The starting design was a 122-residue nanobody, modelled against a Tobe domain protein from Bacteroidota.

Target sequence: MNILTGKITAIEVSGSLSLVTAVAEDVVLKSIVIETPETASYLQEGRPVKLLFKETEVIIGVGNLSNISLQNRIAGTVSSIEKGSLISRLVINTRLGEIVSVITTRAVEQLNIDINAEVKAMIKTNEMMLSE

Starting nanobody: QVQLQESGGGLVQAGGSLRLSCAASGNTVRDNNMGWYRQAPGKERELVAGISVLGRTKYADSVKGRFTISRDNAKNTVYLQMNSLKPEDTAVYYCAVIESIGSTSLLAVDYWGQGTQVTVSS

The predicted pose of the binder on its target:
Amino acid sequence: MNILTGKITAIEVSGSLSLVTAVAEDVVLKSIVIETPETASYLQEGRPVKLLFKETEVIIGVGNLSNISLQNRIAGTVSSIEKGSLISRLVINTRLGEIVSVITTRAVEQLNIDINAEVKAMIKTNEMMLSE
Amino acid sequence: QVQLQESGGGLVQAGGSLRLSCAASGNTVRDNNMGWYRQAPGKERELVAGISVLGRTKYADSVKGRFTISRDNAKNTVYLQMNSLKPEDTAVYYCAVIESIGSTSLLAVDYWGQGTQVTVSS
């Protein structure tokens, strides 16, 4: 489980959904939650928040990524690769700290990812969780 | 798709002023950190000014006191006011959506604008 610390800067509500914008080390991150300020008191601008996402939900991008719907993008450098036969565990050094991604070994090979590769760690807004 | 369109470039005499504008699609300016970059002939693209969603600003040392970045969320537009222009400010200026105003890496740029030429004659 990856855990980041940020501060809520905006909340857009539609029905039972909230699109929450948070800032961690001046990096803008977004989460869609099935909570509202009326149902969850921590959903307030200015509140500290933890942003949580599974290692298996971190998508690794290389090169031009302008035509991808993913909104959470964190630039970093690969610091380690634990390469298994089917799955590989990557550690990405970012300005937000270490982020772990678990992807297929075939994807590592197809993207030519090695130690020190410059990558973006990307997370869908609905796979970004919030906690107090 | 994010779209960024710069305007306001042109030819200006040294000591003059220009105001660059960057019109963005949707709510891009409200929701993101924004930056202005420039690329002079034969040089690498460099950050000129950045503005965070929280209103914090950062400037390259070479432009501090002369350039001001600002934004208008209602018009979804970012501005660069350039005063006391010098010939070394001659470059193509790019608007960008950036991951952080604290990063110098071009990898931390999410989207680039088309660019607008600024030429400062002596």
């Amino acid at each position: 489980m990856n855990i980041l610390t940020g501060k809520i800067t905006a909340i857009e509500v539609s029905g039972s959904l909230s699109l929450v914008t948070a800032v961690a080390e001046d990096v803008v991150l977004k989460s869609i939650v099935i909570e509202t300020p009326e149902t969850a008191s921590y959903l307030q601008e200015g509140r500290p928040v933890k942003l949580l996402f599974k290692e298996t939900e971190v998508i690794i991008g290389v090169g031009n990524l302008s035509n991808i719907s993913l909104q959470n993008r964190i630039a970093g450098t690969v610091s380690s690769i634990e390469k298994g036969s089917l799955i590989s565990r990557l550690v990405i050094n970012t300005r937000l700290g270490e982020i772990v991604s678990v992807i297929t070994t075939r994807a590592v090979e197809q993207l030519n990812i090695d130690i020190n590769a410059e990558v973006k760690a990307m997370i869908k807004t609905n796979e970004m969780m919030l906690s107090e | 798709q994010v779209q960024l369109q710069e305007s306001g470039g042109g030819l200006v005499q040294a000591g003059g002023s220009l105001r660059l504008s960057c019109a963005a699609s949707g709510n891009t300016v409200r929701d993101n950190n924004m930056g202005w970059y420039r690329q002079a002939p034969g040089k690498e693209r460099e950050l000129v000014a950045g503005i965070s969603v929280l209103g914090r600003t950062k400037y390259a040392d070479s432009v501090k006191g002369r350039f001001t970045i600002s934004r208008d969320n209602a018009k979804n537009t970012v501005y660069l006011q350039m005063n006391s222009l010098k010939p070394e400010d001659t470059a193509v200026y790019y608007c960008a959506v950036i991951e952080s105003i604290g990063s110098t890496s071009l990898l931390a740029v999410d989207y680039w604008g088309q660019g607008t030429q600024v030429t400062v004659s002596s």

Residues are numbered sequentially along each chain, without an antibody numbering scheme. All structures and binding effects here were predicted from computer-generated interfaces, not measured.

CDR3 supplied most contacts. Its E99 lay against target I74 and A75, S100 hydrogen bonded to target D26 and R95, and L107 rested on target A75, E118 and K120. Binder D110 formed a salt bridge with target K120, while Y111 met target S66 and R73. From the other loops, N33 bonded to the backbone of target D26, V53 touched target V28, and R30 and D31 sat near target E12.

## Step 1: Position 100

Changing S to D at position 100 was predicted to destabilize the complex. The serine had hydrogen bonded to target D26 and R95, and the variant could not be placed reliably. Aspartate might suit the arginine, but it lacks a hydroxyl donor and would probably repel D26.

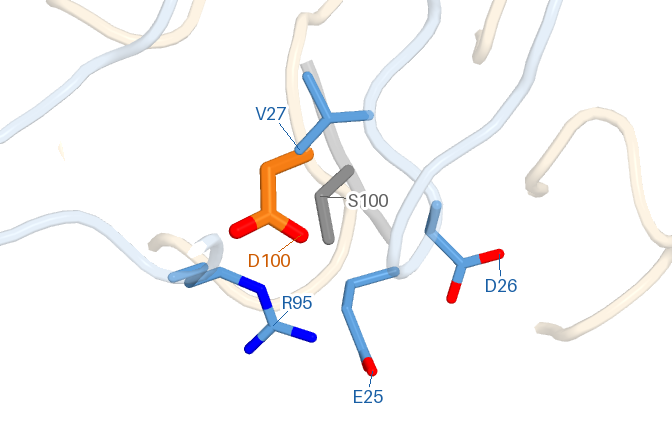
S to D at position 100 near target D26 and R95, with the old side chain gray, the new one orange and target residues blue. These views use one predicted model apiece and draw its polar contacts as dashes; only those that persist from model to model count as bonds in the text.

## Step 2: Positions 107 and 110

With L to I at position 107 and D to G at position 110, the modelled interface deteriorated sharply. No dependable pose remained. Isoleucine branches closer to the backbone and might fit less well against target A75, E118 and K120, while glycine cannot form the salt bridge to K120. Their effects could not be separated.

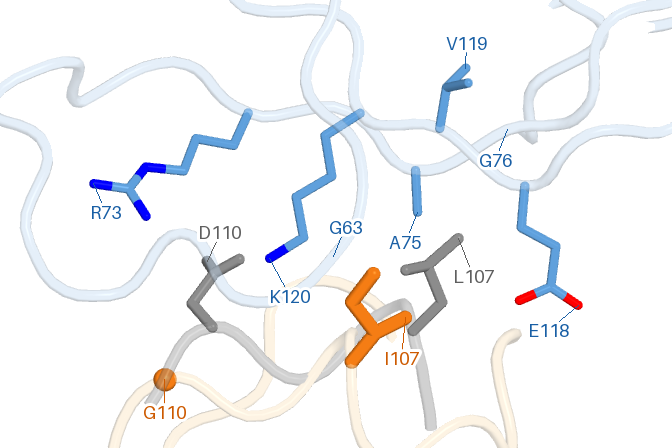
L to I at position 107 and D to G at position 110, near target A75, E118 and K120.

## Step 3: Positions 99 and 111

Substituting E to V at position 99 and Y to L at position 111 was predicted to destabilize the complex greatly. The glutamate had hydrogen bonded to the backbone of target A75, and the tyrosine to target R73. Neither hydrocarbon replacement can do that, so either could have left the pose uncertain.

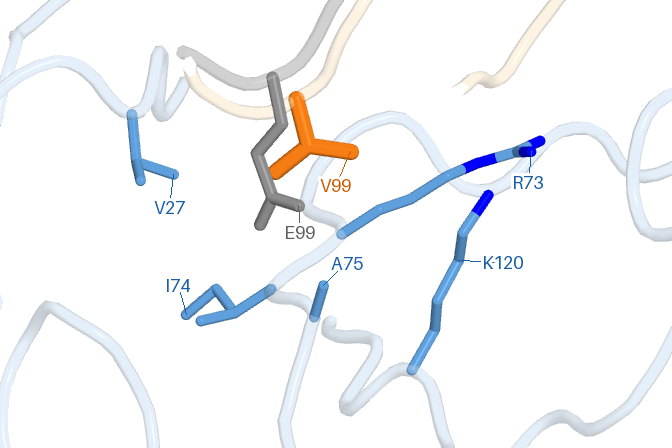
E to V at position 99, beside target I74 and A75.

## Step 4: Position 100

The modelled interface deteriorated severely after S to R at position 100. No trustworthy arrangement emerged. Arginine could in principle pair with target D26, but it probably needed far more room than serine and brought positive charge close to target R95.

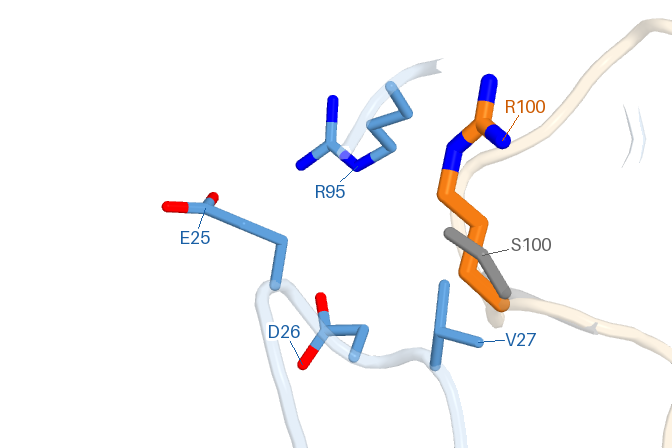
S to R at position 100, with target D26 and R95.

## Step 5: Position 100

S to T at position 100 was predicted to destabilize the complex. Threonine retains the hydroxyl that serine offered to target D26 and R95, yet its pose was unreliable. The added methyl group may have crowded the site or turned the hydroxyl away.

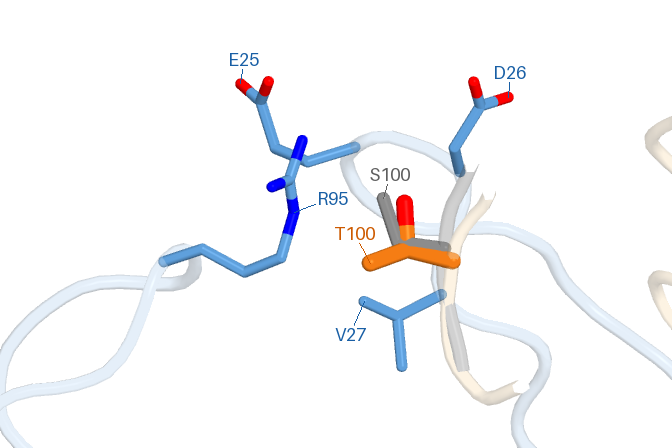
S to T at position 100, near target E25, D26, V27 and R95.

## Step 6: Position 110

After D to Q at position 110, the modelled interface deteriorated markedly. Neutral glutamine could not keep the salt bridge to target K120 and may have offered nothing in exchange. With no credible pose to inspect, the cause remained uncertain.

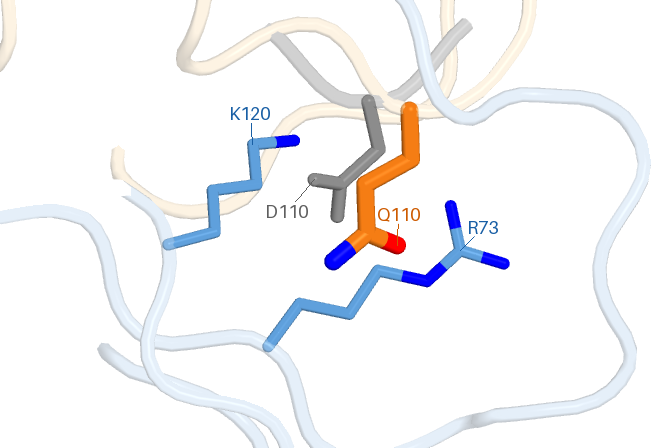
D to Q at position 110, beside target R73 and K120.

## Step 7: Positions 56 and 102

Together, R to K at position 56 and G to A at position 102 were predicted to stabilize the complex, and this variant became the current lead. R56 had only grazed target D26, and K56 found no lasting partner. Position 102 brushed target D26 and R95 both before and after. Next door, however, the backbone of binder I101 gained a hydrogen bond to D26. Alanine, being less flexible than glycine, may have steadied the loop, but neither substitution was tested alone.

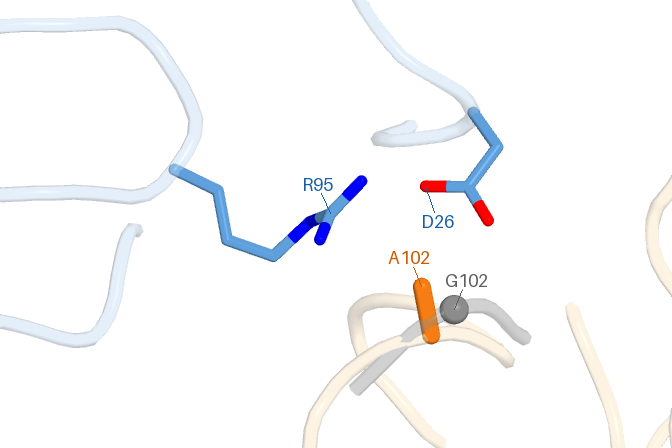
G to A at position 102, near target D26 and R95.

## Step 8: Position 99

A large destabilization was predicted for E to M at position 99. In the current lead, glutamate lay along target V27, I74 and A75 and bonded to the A75 backbone. Methionine offers length and a greasy surface but is a poor hydrogen bond acceptor, which may explain why no convincing pose formed.

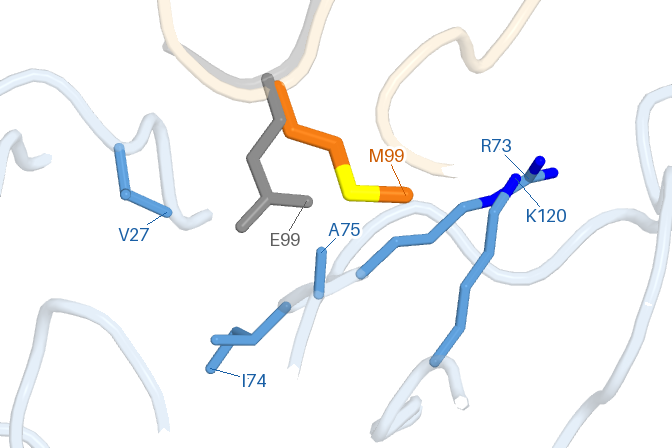
E to M at position 99, among target V27, I74 and A75.

## Step 9: Position 107

The modelled interface deteriorated with L to R at position 107. Arginine kept the backbone hydrogen bond to target K120 and the packing against target E118, and even added a salt bridge to E118. It lost leucine's contact with target A75, however, suggesting that nonpolar fit mattered more here than an extra charge pair.

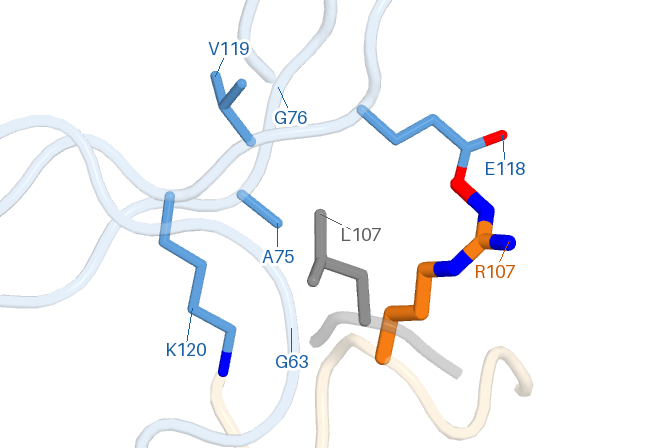
L to R at position 107, near target A75, E118 and K120.

## Step 10: Position 30

R to H at position 30 left the modelled interface about as good as before, and the current lead was kept. The salt bridge to target E12 disappeared, and histidine made no persistent contact. That charge pair apparently contributed little, as is common for those exposed to water.

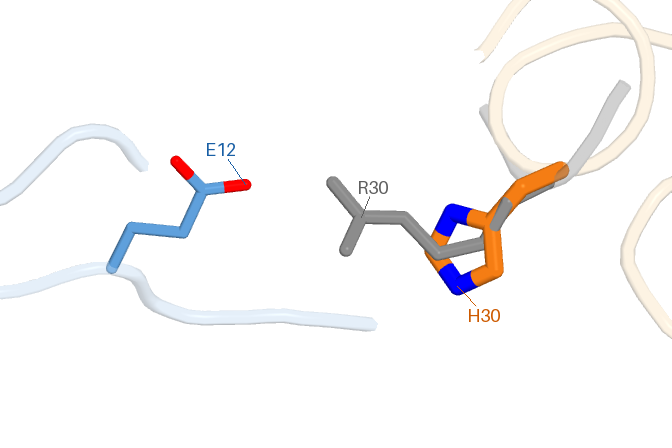
R to H at position 30, with target E12.

## Step 11: Positions 100 and 101

Combining S to D at position 100 with I to L at position 101 was predicted to destabilize the complex strongly. Both original residues had hydrogen bonded to target D26, I101 through its backbone, and the variant had no well-defined pose. Aspartate had already been unfavorable alone in the starting design, so leucine's share was unclear.

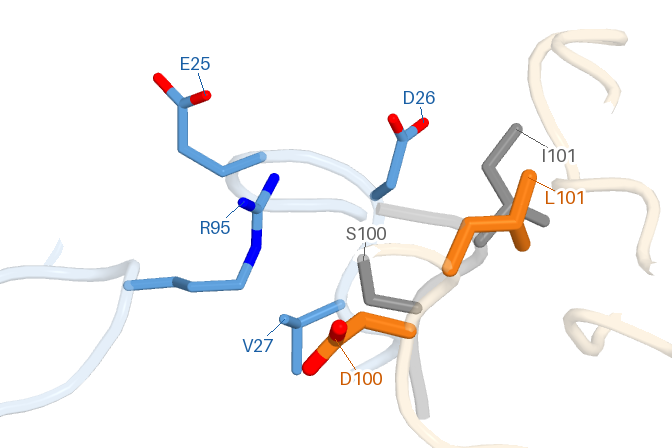
S to D at position 100 and I to L at position 101, near target D26 and R95.

## Step 12: Position 99

With E to D at position 99, the modelled interface deteriorated drastically. The charge was unchanged, yet the nanobody could not be positioned with confidence. Being one carbon shorter, aspartate probably could not both cover target V27 and I74 and reach the A75 backbone.

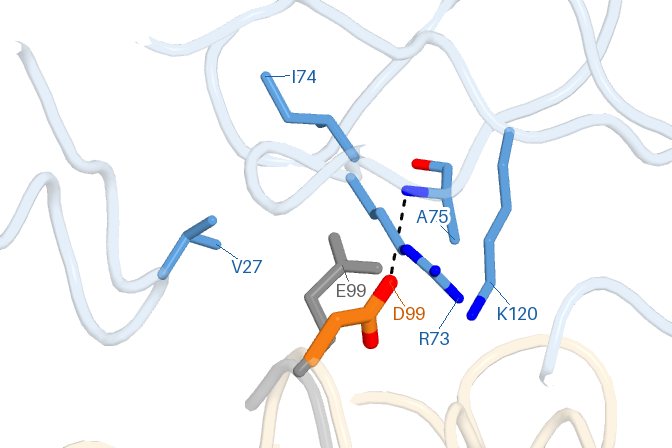
E to D at position 99, beside target V27, I74 and A75.

## Step 13: Position 52

S to N at position 52 improved the modelled interface and was carried into the current lead. Serine had made no consistent contact, whereas asparagine lay against target D26 and hydrogen bonded to it. Its longer side chain apparently brought a neutral donor within reach of a residue already held by binder N33, S100 and I101.

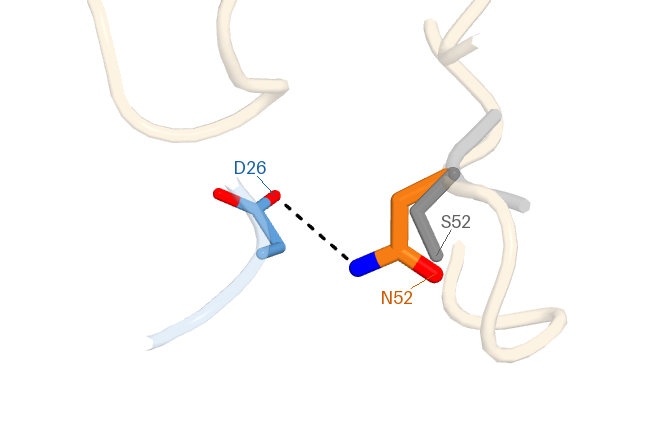
S to N at position 52, next to target D26.

## Step 14: Position 110

D to Y at position 110 was predicted to stabilize the complex, so it joined the current lead. The salt bridge to target K120 gave way to packing against target R73 and a hydrogen bond to its backbone. Binder L107 also gained contact with target V119. The salt bridge was thus replaceable, probably because tyrosine supplied a broad ring and a far-reaching hydroxyl, a combination the earlier glutamine lacked.

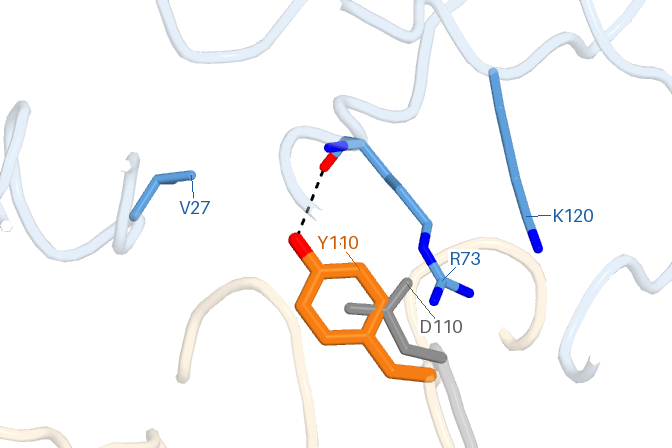
D to Y at position 110, near target R73 and K120.

## Step 15: Position 110

The modelled interface deteriorated on changing Y to N at position 110. Asparagine hydrogen bonded to target K120, as did the backbone of binder V109. These gains apparently could not offset losing tyrosine's hold on target R73 and the contact between binder L107 and target V119.

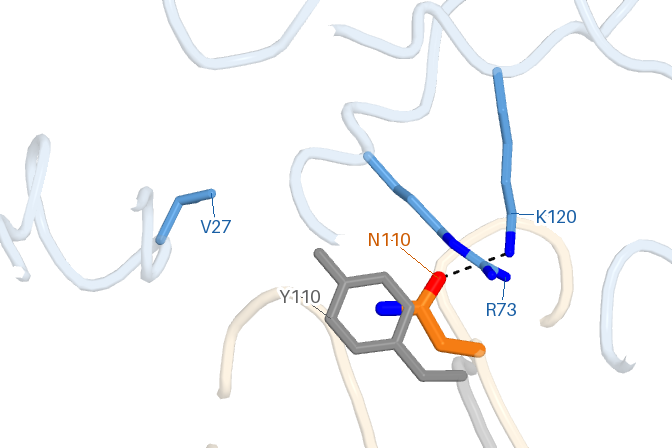
Y to N at position 110, with target V27, R73 and K120.

## Step 16: Position 100

S to T at position 100, now made in the current lead, was predicted to destabilize the complex substantially. Threonine still bonded to target D26 but lost both the hydrogen bond and the packing with target R95. Binder L107 also slipped off target V119, suggesting that the extra methyl disturbed the wider loop.

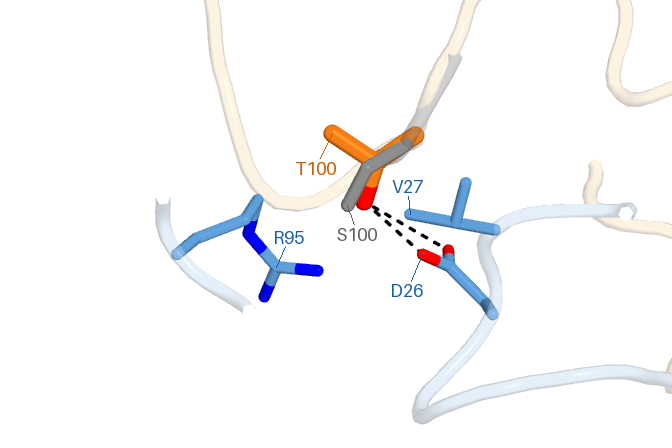
S to T at position 100, beside target D26, V27 and R95.

## Step 17: Positions 100 and 110

For S to K at position 100 with Y to H at position 110, the modelled interface deteriorated heavily. No reliable pose was found. Lysine would bring bulk and positive charge beside target R95, and histidine might not reach the target R73 backbone as tyrosine had. Either could have been responsible.

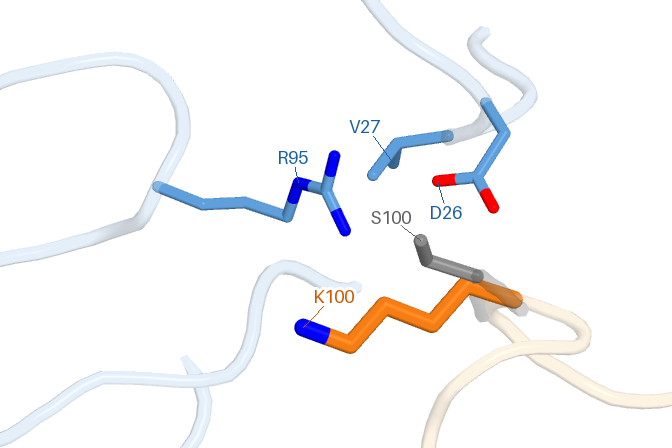
S to K at position 100, near target D26 and R95.

## Step 18: Positions 33 and 52

N to R at position 33 and N to L at position 52 were together predicted to destabilize the complex severely. Both asparagines had hydrogen bonded to target D26, N33 to its backbone. Arginine may have been too long, and leucine has no side-chain donor, but the unresolved pose could not distinguish these explanations.

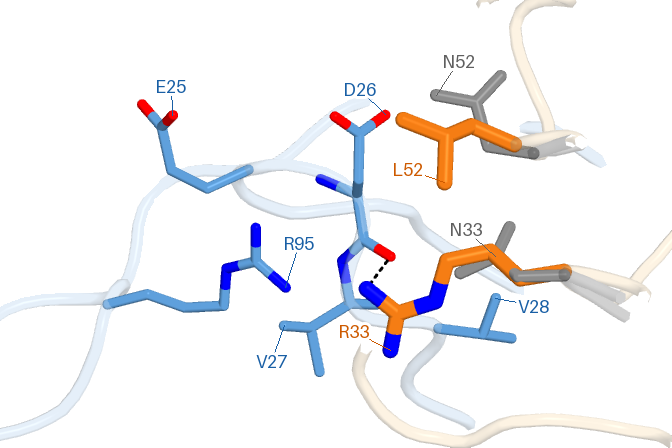
N to R at position 33 and N to L at position 52, around target D26.

## What the predictions favor

The best design came from step 14 and carried S to N at position 52, R to K at position 56, G to A at position 102 and D to Y at position 110. Its modelled interface was confidently placed and greatly improved over the start.

Final nanobody: QVQLQESGGGLVQAGGSLRLSCAASGNTVRDNNMGWYRQAPGKERELVAGINVLGKTKYADSVKGRFTISRDNAKNTVYLQMNSLKPEDTAVYYCAVIESIASTSLLAVYYWGQGTQVTVSS

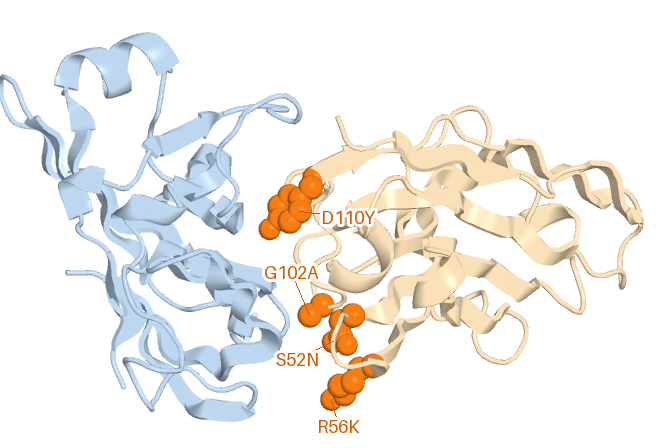
The whole final complex, with the target pale blue, the binder pale orange and side chains that differ from the start as orange spheres.

The predictions favored surrounding target D26 with neutral hydrogen bond partners: binder N33, N52, S100 and the backbone of I101. Position 100 needed serine's small hydroxyl side chain, which also engaged target R95. Position 99 preferred glutamate, apparently for both its reach across target V27 and I74 and its bond to the A75 backbone.

Leucine suited position 107, against target A75 and E118 to K120, and tyrosine suited position 110, against target R73. Binder Y111 also bonded to R73 and V53 covered target V23 and V28, though neither was tested alone.

The predictions argued against charge or added bulk at position 100, shorter or nonpolar side chains at 99, and amides at 110. Salt bridges were a poor guide by themselves: one was dispensable at position 30, one was replaceable at 110, and gaining one at 107 did not make up for lost packing.